# Substitutions in a minibinder against a nuclear transport factor 2 family protein

The target is a nuclear transport factor 2 family protein from Flavobacteriales.

Target sequence: MKKTNFSILFLGFIILASCQMNQKSVGISNWSDDGKVYKWQLGSESAVDVAANLDKAMKEKDYTLLRNFLSDTVKITSSNGTKYNADSYIERRIEIDSILESRNATLNWEYSNIFSVDLDPTRGGEHVHVNYSGKYEDDNGADTWNSINRYYVIDGKVVWWDTFTQDIIDTETE

Starting binder sequence: MEGFKLVAEFEKEGYLVEIYSPVELPDDEKLEEMINRAINRAIRKLLLGMANEVLIPVEFRGNVYLVIVEKA

Predicted complex (target, then binder):
Amino acid sequence: MKKTNFSILFLGFIILASCQMNQKSVGISNWSDDGKVYKWQLGSESAVDVAANLDKAMKEKDYTLLRNFLSDTVKITSSNGTKYNADSYIERRIEIDSILESRNATLNWEYSNIFSVDLDPTRGGEHVHVNYSGKYEDDNGADTWNSINRYYVIDGKVVWWDTFTQDIIDTETE
Amino acid sequence: MEGFKLVAEFEKEGYLVEIYSPVELPDDEKLEEMINRAINRAIRKLLLGMANEVLIPVEFRGNVYLVIVEKA
């Protein structure tokens, strides 16, 4: 019995120690305010939750909720380089909603993963990445794309939002 | 775009459409349908903010027509 109890305790300790050892930092930040090179750190679940709540707000067209997760000074850059603040982004989203309705069109998307990394611990924020697949449909056809949203999150608010889109282009052929 | 010249230019739904080709644009119903599909695909990409200008090649009976679309 003592042998068995010791073995169970030792095995539990090994499992916990193994999980801790898997927290090694990887990656390189080639810039910092103090001139030092920092390795990447894992980000927080709370920063991941910000991105998940943005997705929920967008899907529900709840722009009051969306605004709550944006810094008052947020800088948003779309895939084509258009820059927005919080108000102009929401205005553009409402405009798109109206255009989709007038075209009898649907716009759907799903994320496959969300993760957060702390690239420079001296800056106080985290880089949250969301991988998306999207689809547009109307009476004239459908298009699909893949995109990445990158958020810089400080204290539960997005201060930077960049979108990168991979387009699927086909040549029209007889 | 060497050897390509502007063979058509017009607006559709607030977008400027330009078509470039080494050859004149023939009066052909099938080609017109192919070009219209290209224009519609380009407009969707522009609407969604994916690009500022979209180029879609259309190949028809051995000729290439470059359909270029941007916000007017």

All structures and outcomes are computed rather than measured, and real binding may differ.

## 1. Positions 48 and 51

The first design changes L to A at helix position 48 and A to V at loop position 51, and is predicted to bind more strongly than the starting sequence. A48 gives up target L107 but still rests against Y136 and W145, while V51 turns a marginal contact with target N80 into packing. The binder's M50 backbone gains hydrogen bonds to target S78 and Y84, suggesting that the loop seats more closely. Both substitutions enter the parent sequence.

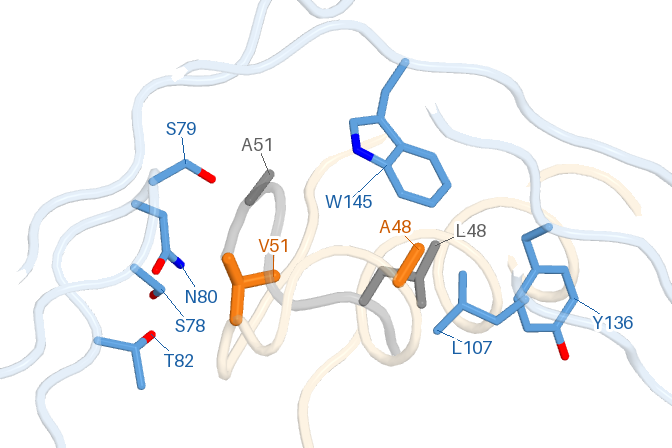
L to A at 48 and A to V at 51 near target N80, Y136 and W145, with old side chains gray, new ones orange and target residues blue. Only one of the repeated predictions is pictured each time, with dashes for its possible hydrogen bonds; a bond that most other predictions lack is treated as absent in the text.

## 2. Position 60

In the prediction, F to Y at strand position 60 appears neutral. F60 lies against target E174, whereas Y60 has no stable contact, so this packing seems dispensable. F60 is retained.

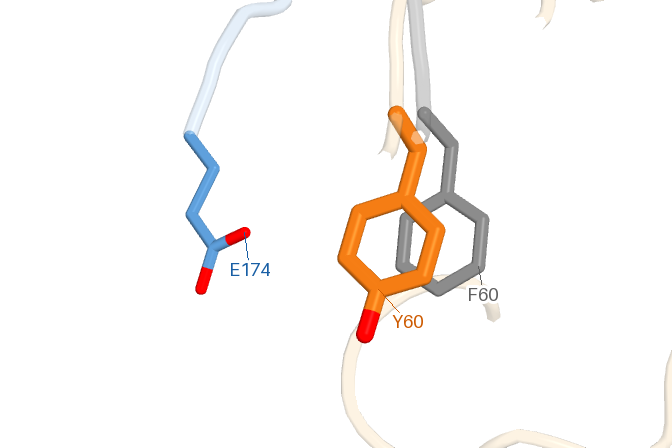
F to Y at 60, with target E174.

## 3. Positions 40 and 45

With N to M at position 40 and K to N at position 45, both helical, predicted affinity falls. M40 leaves target N140 and only grazes R103. Uncharged N45 loses the salt bridge to target D167, and binder A48 separates from target Y136. The lost charge pair may contribute, but neither substitution is isolated. Both are discarded.

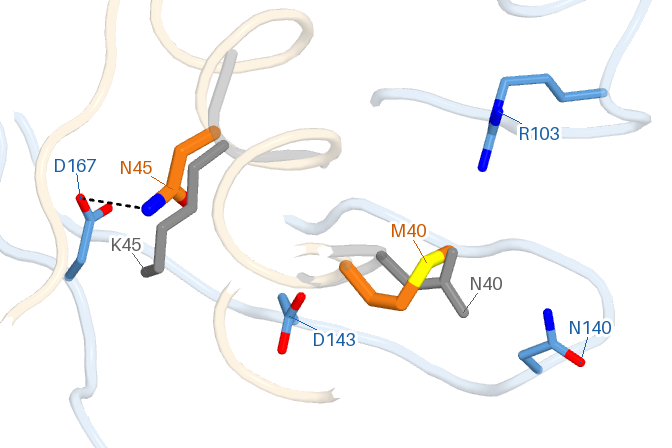
N to M at 40 and K to N at 45, with target R103, N140 and D167.

## 4. Position 34

The variant with M to K at helix position 34 is predicted to bind about as well as the parent sequence. M34 packs against target E172, T173 and E174, while K34 only brushes E174. The target's acidic tail again seems to contribute little, and M34 stays.

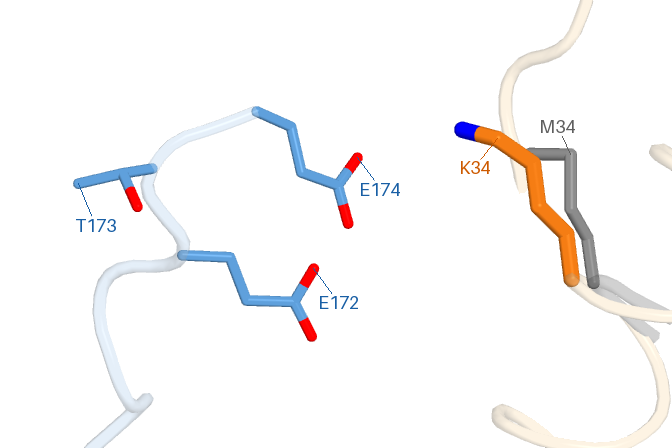
M to K at 34, with target E172, T173 and E174.

## 5. Position 53

E to H at strand position 53 appears to leave modelled binding unchanged. The backbone hydrogen bond to target N80 persists, and the histidine adds a side-chain bond to it without evident benefit. E53 is kept.

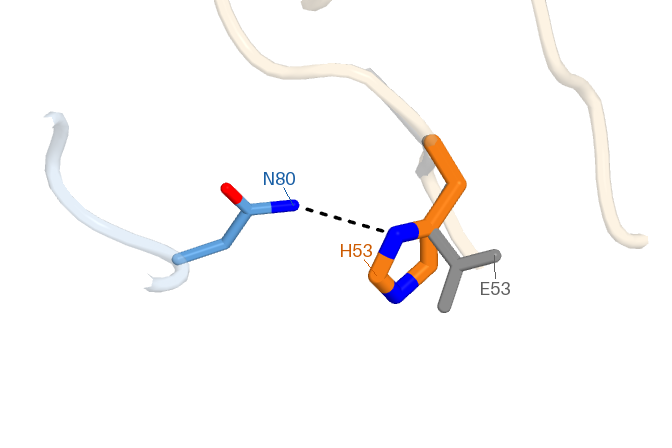
E to H at 53, with target N80.

## 6. Position 49

Predicted affinity rises with G to Q at loop position 49. Glycine makes only glancing contact with target S78. Glutamine hydrogen bonds to target S79 and D167 and packs against T165, so its length and amide group probably let it use a polar patch that glycine leaves vacant. Q49 joins the parent sequence.

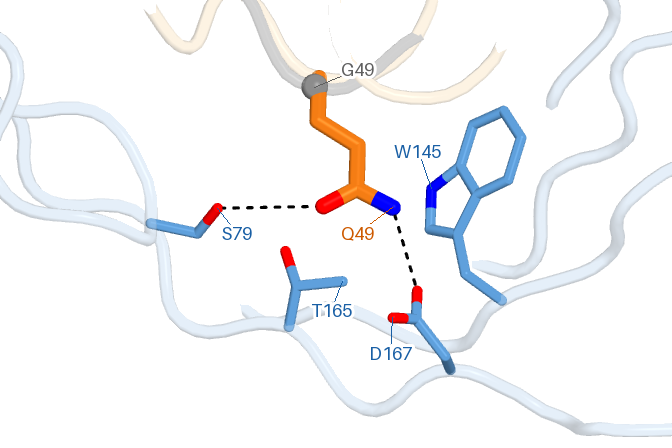
G to Q at 49, with target S79, T165 and D167.

## 7. Positions 44 and 49

The design with R to K at helix position 44 and Q to N at position 49 is a weaker predicted binder than the parent sequence. K44 keeps target Y136 and the D143 salt bridge, but loses G141 and a hydrogen bond to the N140 backbone. N49, one methylene shorter than glutamine, no longer bonds to target S79 or D167. Either shortening could be responsible, and neither is adopted.

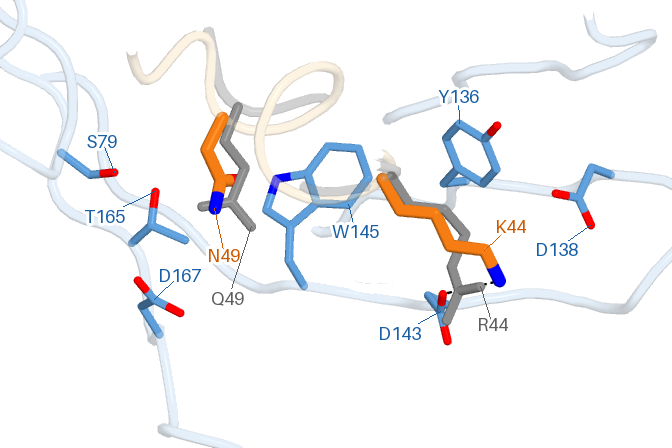
R to K at 44 and Q to N at 49, with target S79, Y136, D143 and D167.

## 8. Positions 37 and 71

Together, R to K at helix position 37 and K to L at loop position 71 appear to improve computed binding. Neither residue at 37 makes a lasting contact. K71 forms a salt bridge with target E95 but sits near the like charge of R92, whereas L71 packs against R92. Binder L46 gains a backbone hydrogen bond to R92, and binder L47 reaches target L100, although Q49 loses its bond to target S79. Relief of repulsion is a plausible but unisolated cause. Both substitutions pass into the parent sequence.

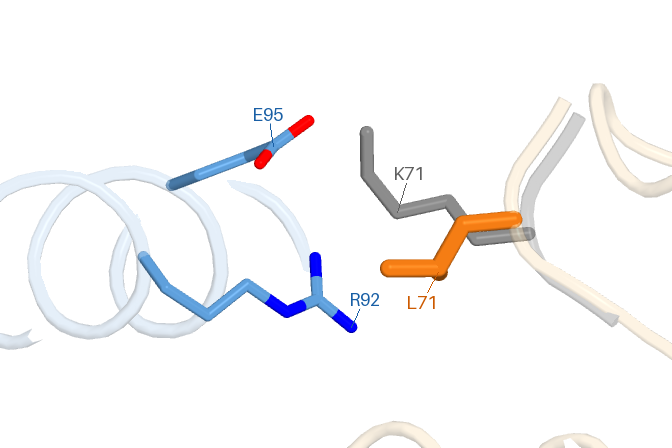
K to L at 71, with target R92 and E95.

## 9. Positions 45 and 46

Predicted affinity drops sharply with K to H at position 45 and L to Y at position 46, both helical. H45 reduces the salt bridge with target D167 to a hydrogen bond. Y46 packs against target R92, replacing the backbone bond there, and binder L71 loses its own R92 contact. Weaker charge pairing and crowding by tyrosine may both contribute. The pair is rejected.

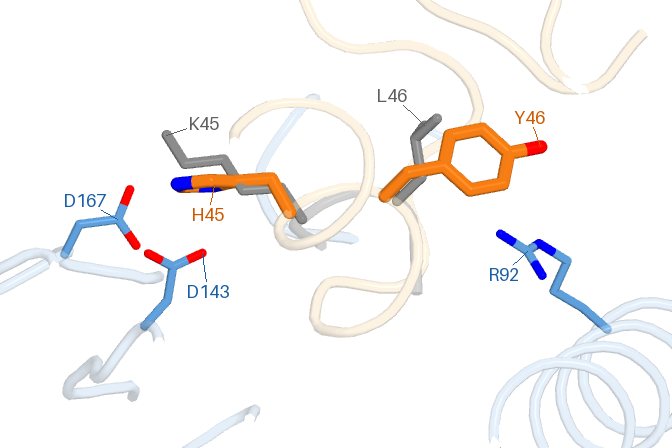
K to H at 45 and L to Y at 46, with target R92 and D167.

## 10. Positions 13 and 47

The variant with E to H at loop position 13 and L to Q at helix position 47 is expected to bind less well than the parent sequence. H13 loses the salt bridge to target R103. Q47 contacts target I96 and hydrogen bonds to Y136, but abandons I99, L100 and R103. An amide probably suits this largely nonpolar surface poorly, though the lost salt bridge could also account for the decline. Neither substitution is kept.

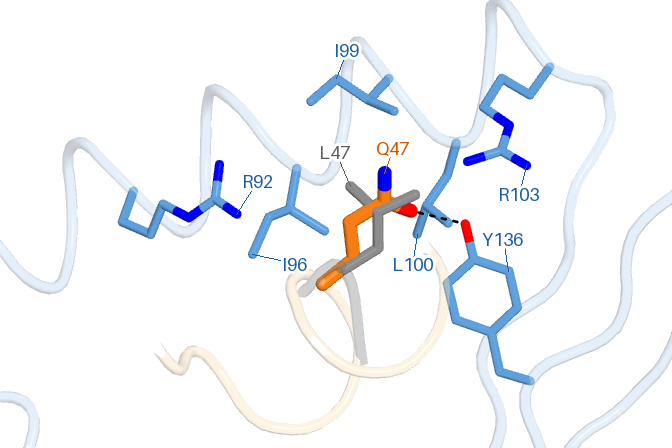
L to Q at 47, with target I96, I99, L100, R103 and Y136.

## 11. Positions 40 and 45

N to L at position 40 with K to R at position 45 appears to compromise predicted binding. L40 loses a marginal contact with target N140. R45 preserves the salt bridge to target D167 and adds packing, yet binder A48 again parts from target Y136. Charge at 45 therefore does not ensure a good result, and the contacts do not settle which substitution is responsible. Both are dropped.

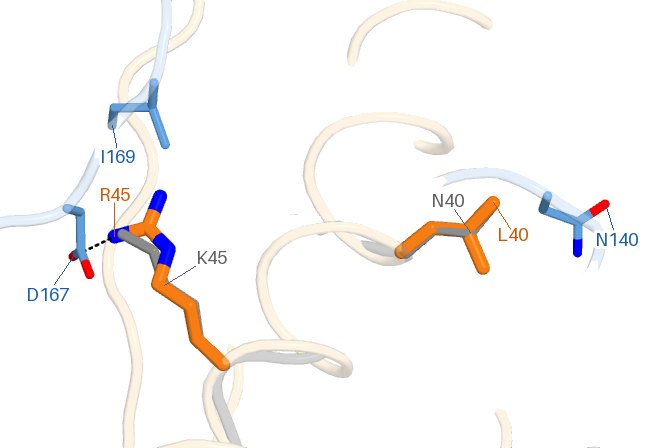
N to L at 40 and K to R at 45, with target N140 and D167.

## 12. Positions 49 and 51

With Q to G at position 49 and V to R at position 51, computed affinity is far lower. G49 loses the hydrogen bond to target D167. R51 pairs with D167 instead, bonds to target S79 and still packs against N80. However, binder L46 loses its bond to target R92, and binder L47 leaves target L100 and R103. The new polar contacts apparently cannot offset these losses, and the parent sequence stands.

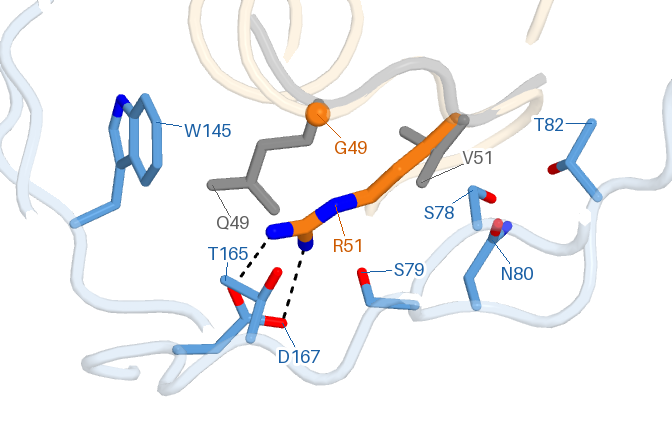
Q to G at 49 and V to R at 51, with target S79, N80 and D167.

## 13. Position 53

The variant with E to W at position 53 is predicted to be about level with the parent sequence. Tryptophan adds packing against target N80 and, like histidine, preserves the backbone hydrogen bond. The side chain here seems to matter little, and E53 remains.

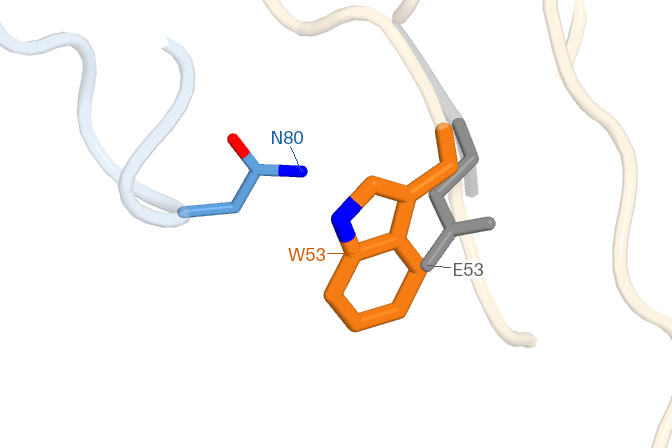
E to W at 53, with target N80.

## 14. Position 48

A to L at position 48, which restores the starting residue, appears to weaken modelled binding severely. Alanine contacts target Y136 and W145, but leucine now reaches only W145. Binder L46 loses its bond to target R92, and binder L47 withdraws from target L100 and R103. The larger side chain probably keeps the helix from settling, consistent with the first design's gain. A48 is retained.

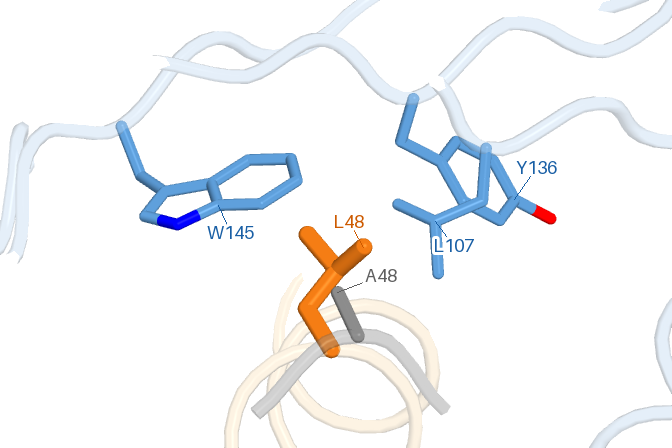
A to L at 48, with target L107, Y136 and W145.

## 15. Position 45

Predicted affinity declines with K to P at position 45. The salt bridge to target D167 disappears and the binder shifts, with its R44 now pairing with D167 and its L46 losing target R92. Proline lacks a backbone NH and may distort the helix, so charge need not be the only cause. K45 stays.

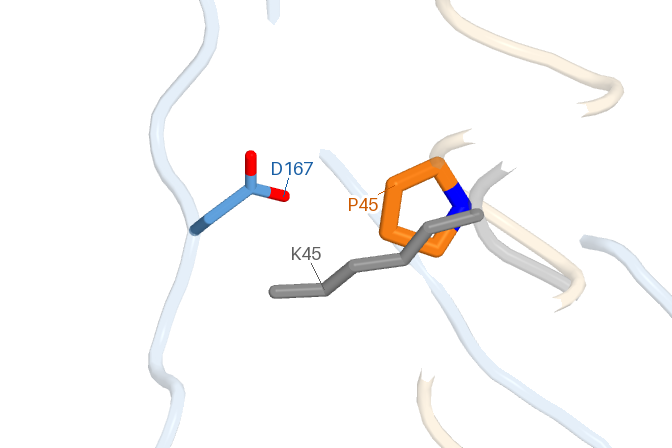
K to P at 45, with target D167.

## 16. Position 50

The variant with M to G at loop position 50 is a much weaker predicted binder than the parent sequence. Methionine packs among target Y84, Y89, R92 and R93, and its backbone bonds to S78 and Y84. Glycine keeps only the Y84 backbone bond, probably emptying a pocket and loosening the loop. M50 is kept.

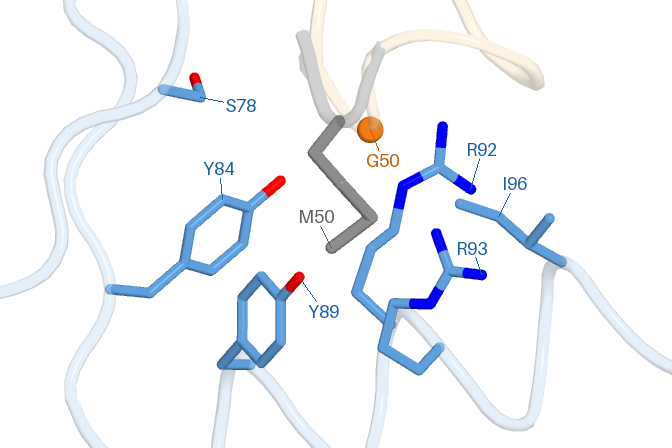
M to G at 50, with target S78, Y84, Y89, R92 and R93.

## 17. Position 44

On its own, R to K at position 44 appears to reduce predicted binding. Lysine retains target Y136 and the D143 salt bridge but loses packing against G141 and D143, while binder A48 loses target Y136. Arginine's broad guanidinium group thus seems to supply shape as well as charge. R44 remains.

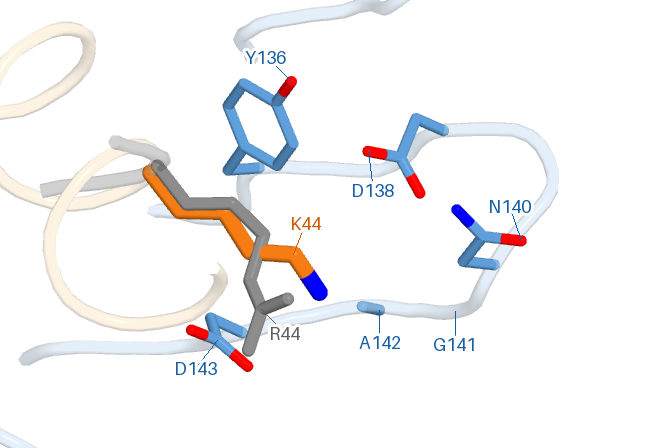
R to K at 44, with target Y136, G141 and D143.

## Final design and target preferences

The best design is design 8, which carries K37, A48, Q49, V51 and L71. It has a confidently modelled interface and is predicted to bind far better than the starting sequence.

Final binder sequence: MEGFKLVAEFEKEGYLVEIYSPVELPDDEKLEEMINKAINRAIRKLLAQMVNEVLIPVEFRGNVYLVIVELA

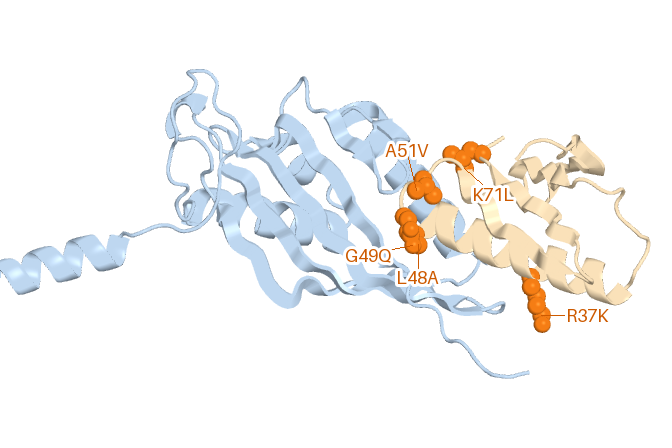
The final complex, with the target pale blue, the binder pale orange and side chains that differ from the start as orange spheres.

The predictions favor an interface carried by binder positions 44 to 53. The clearest preferences are arginine at 44 against target Y136 and D143, small alanine at 48 against Y136 and W145, glutamine at 49 reaching D167, and methionine at 50 among Y84, Y89, R92 and R93.

Mostly on the evidence of paired substitutions, they also favor binder K45 opposite target D167, L46 and L71 beside R92, nonpolar L47 against I99 and L100, V51 against N80, and E13 opposite R103. Positions 34, 53 and 60 tolerate the substitutions tried.

The predictions disfavor bulk at 48, glycine at 49 or 50, lysine at 44 and proline at 45. Added contacts appear to be a poor trade when they come with a loss of helix packing against target Y136 or L100.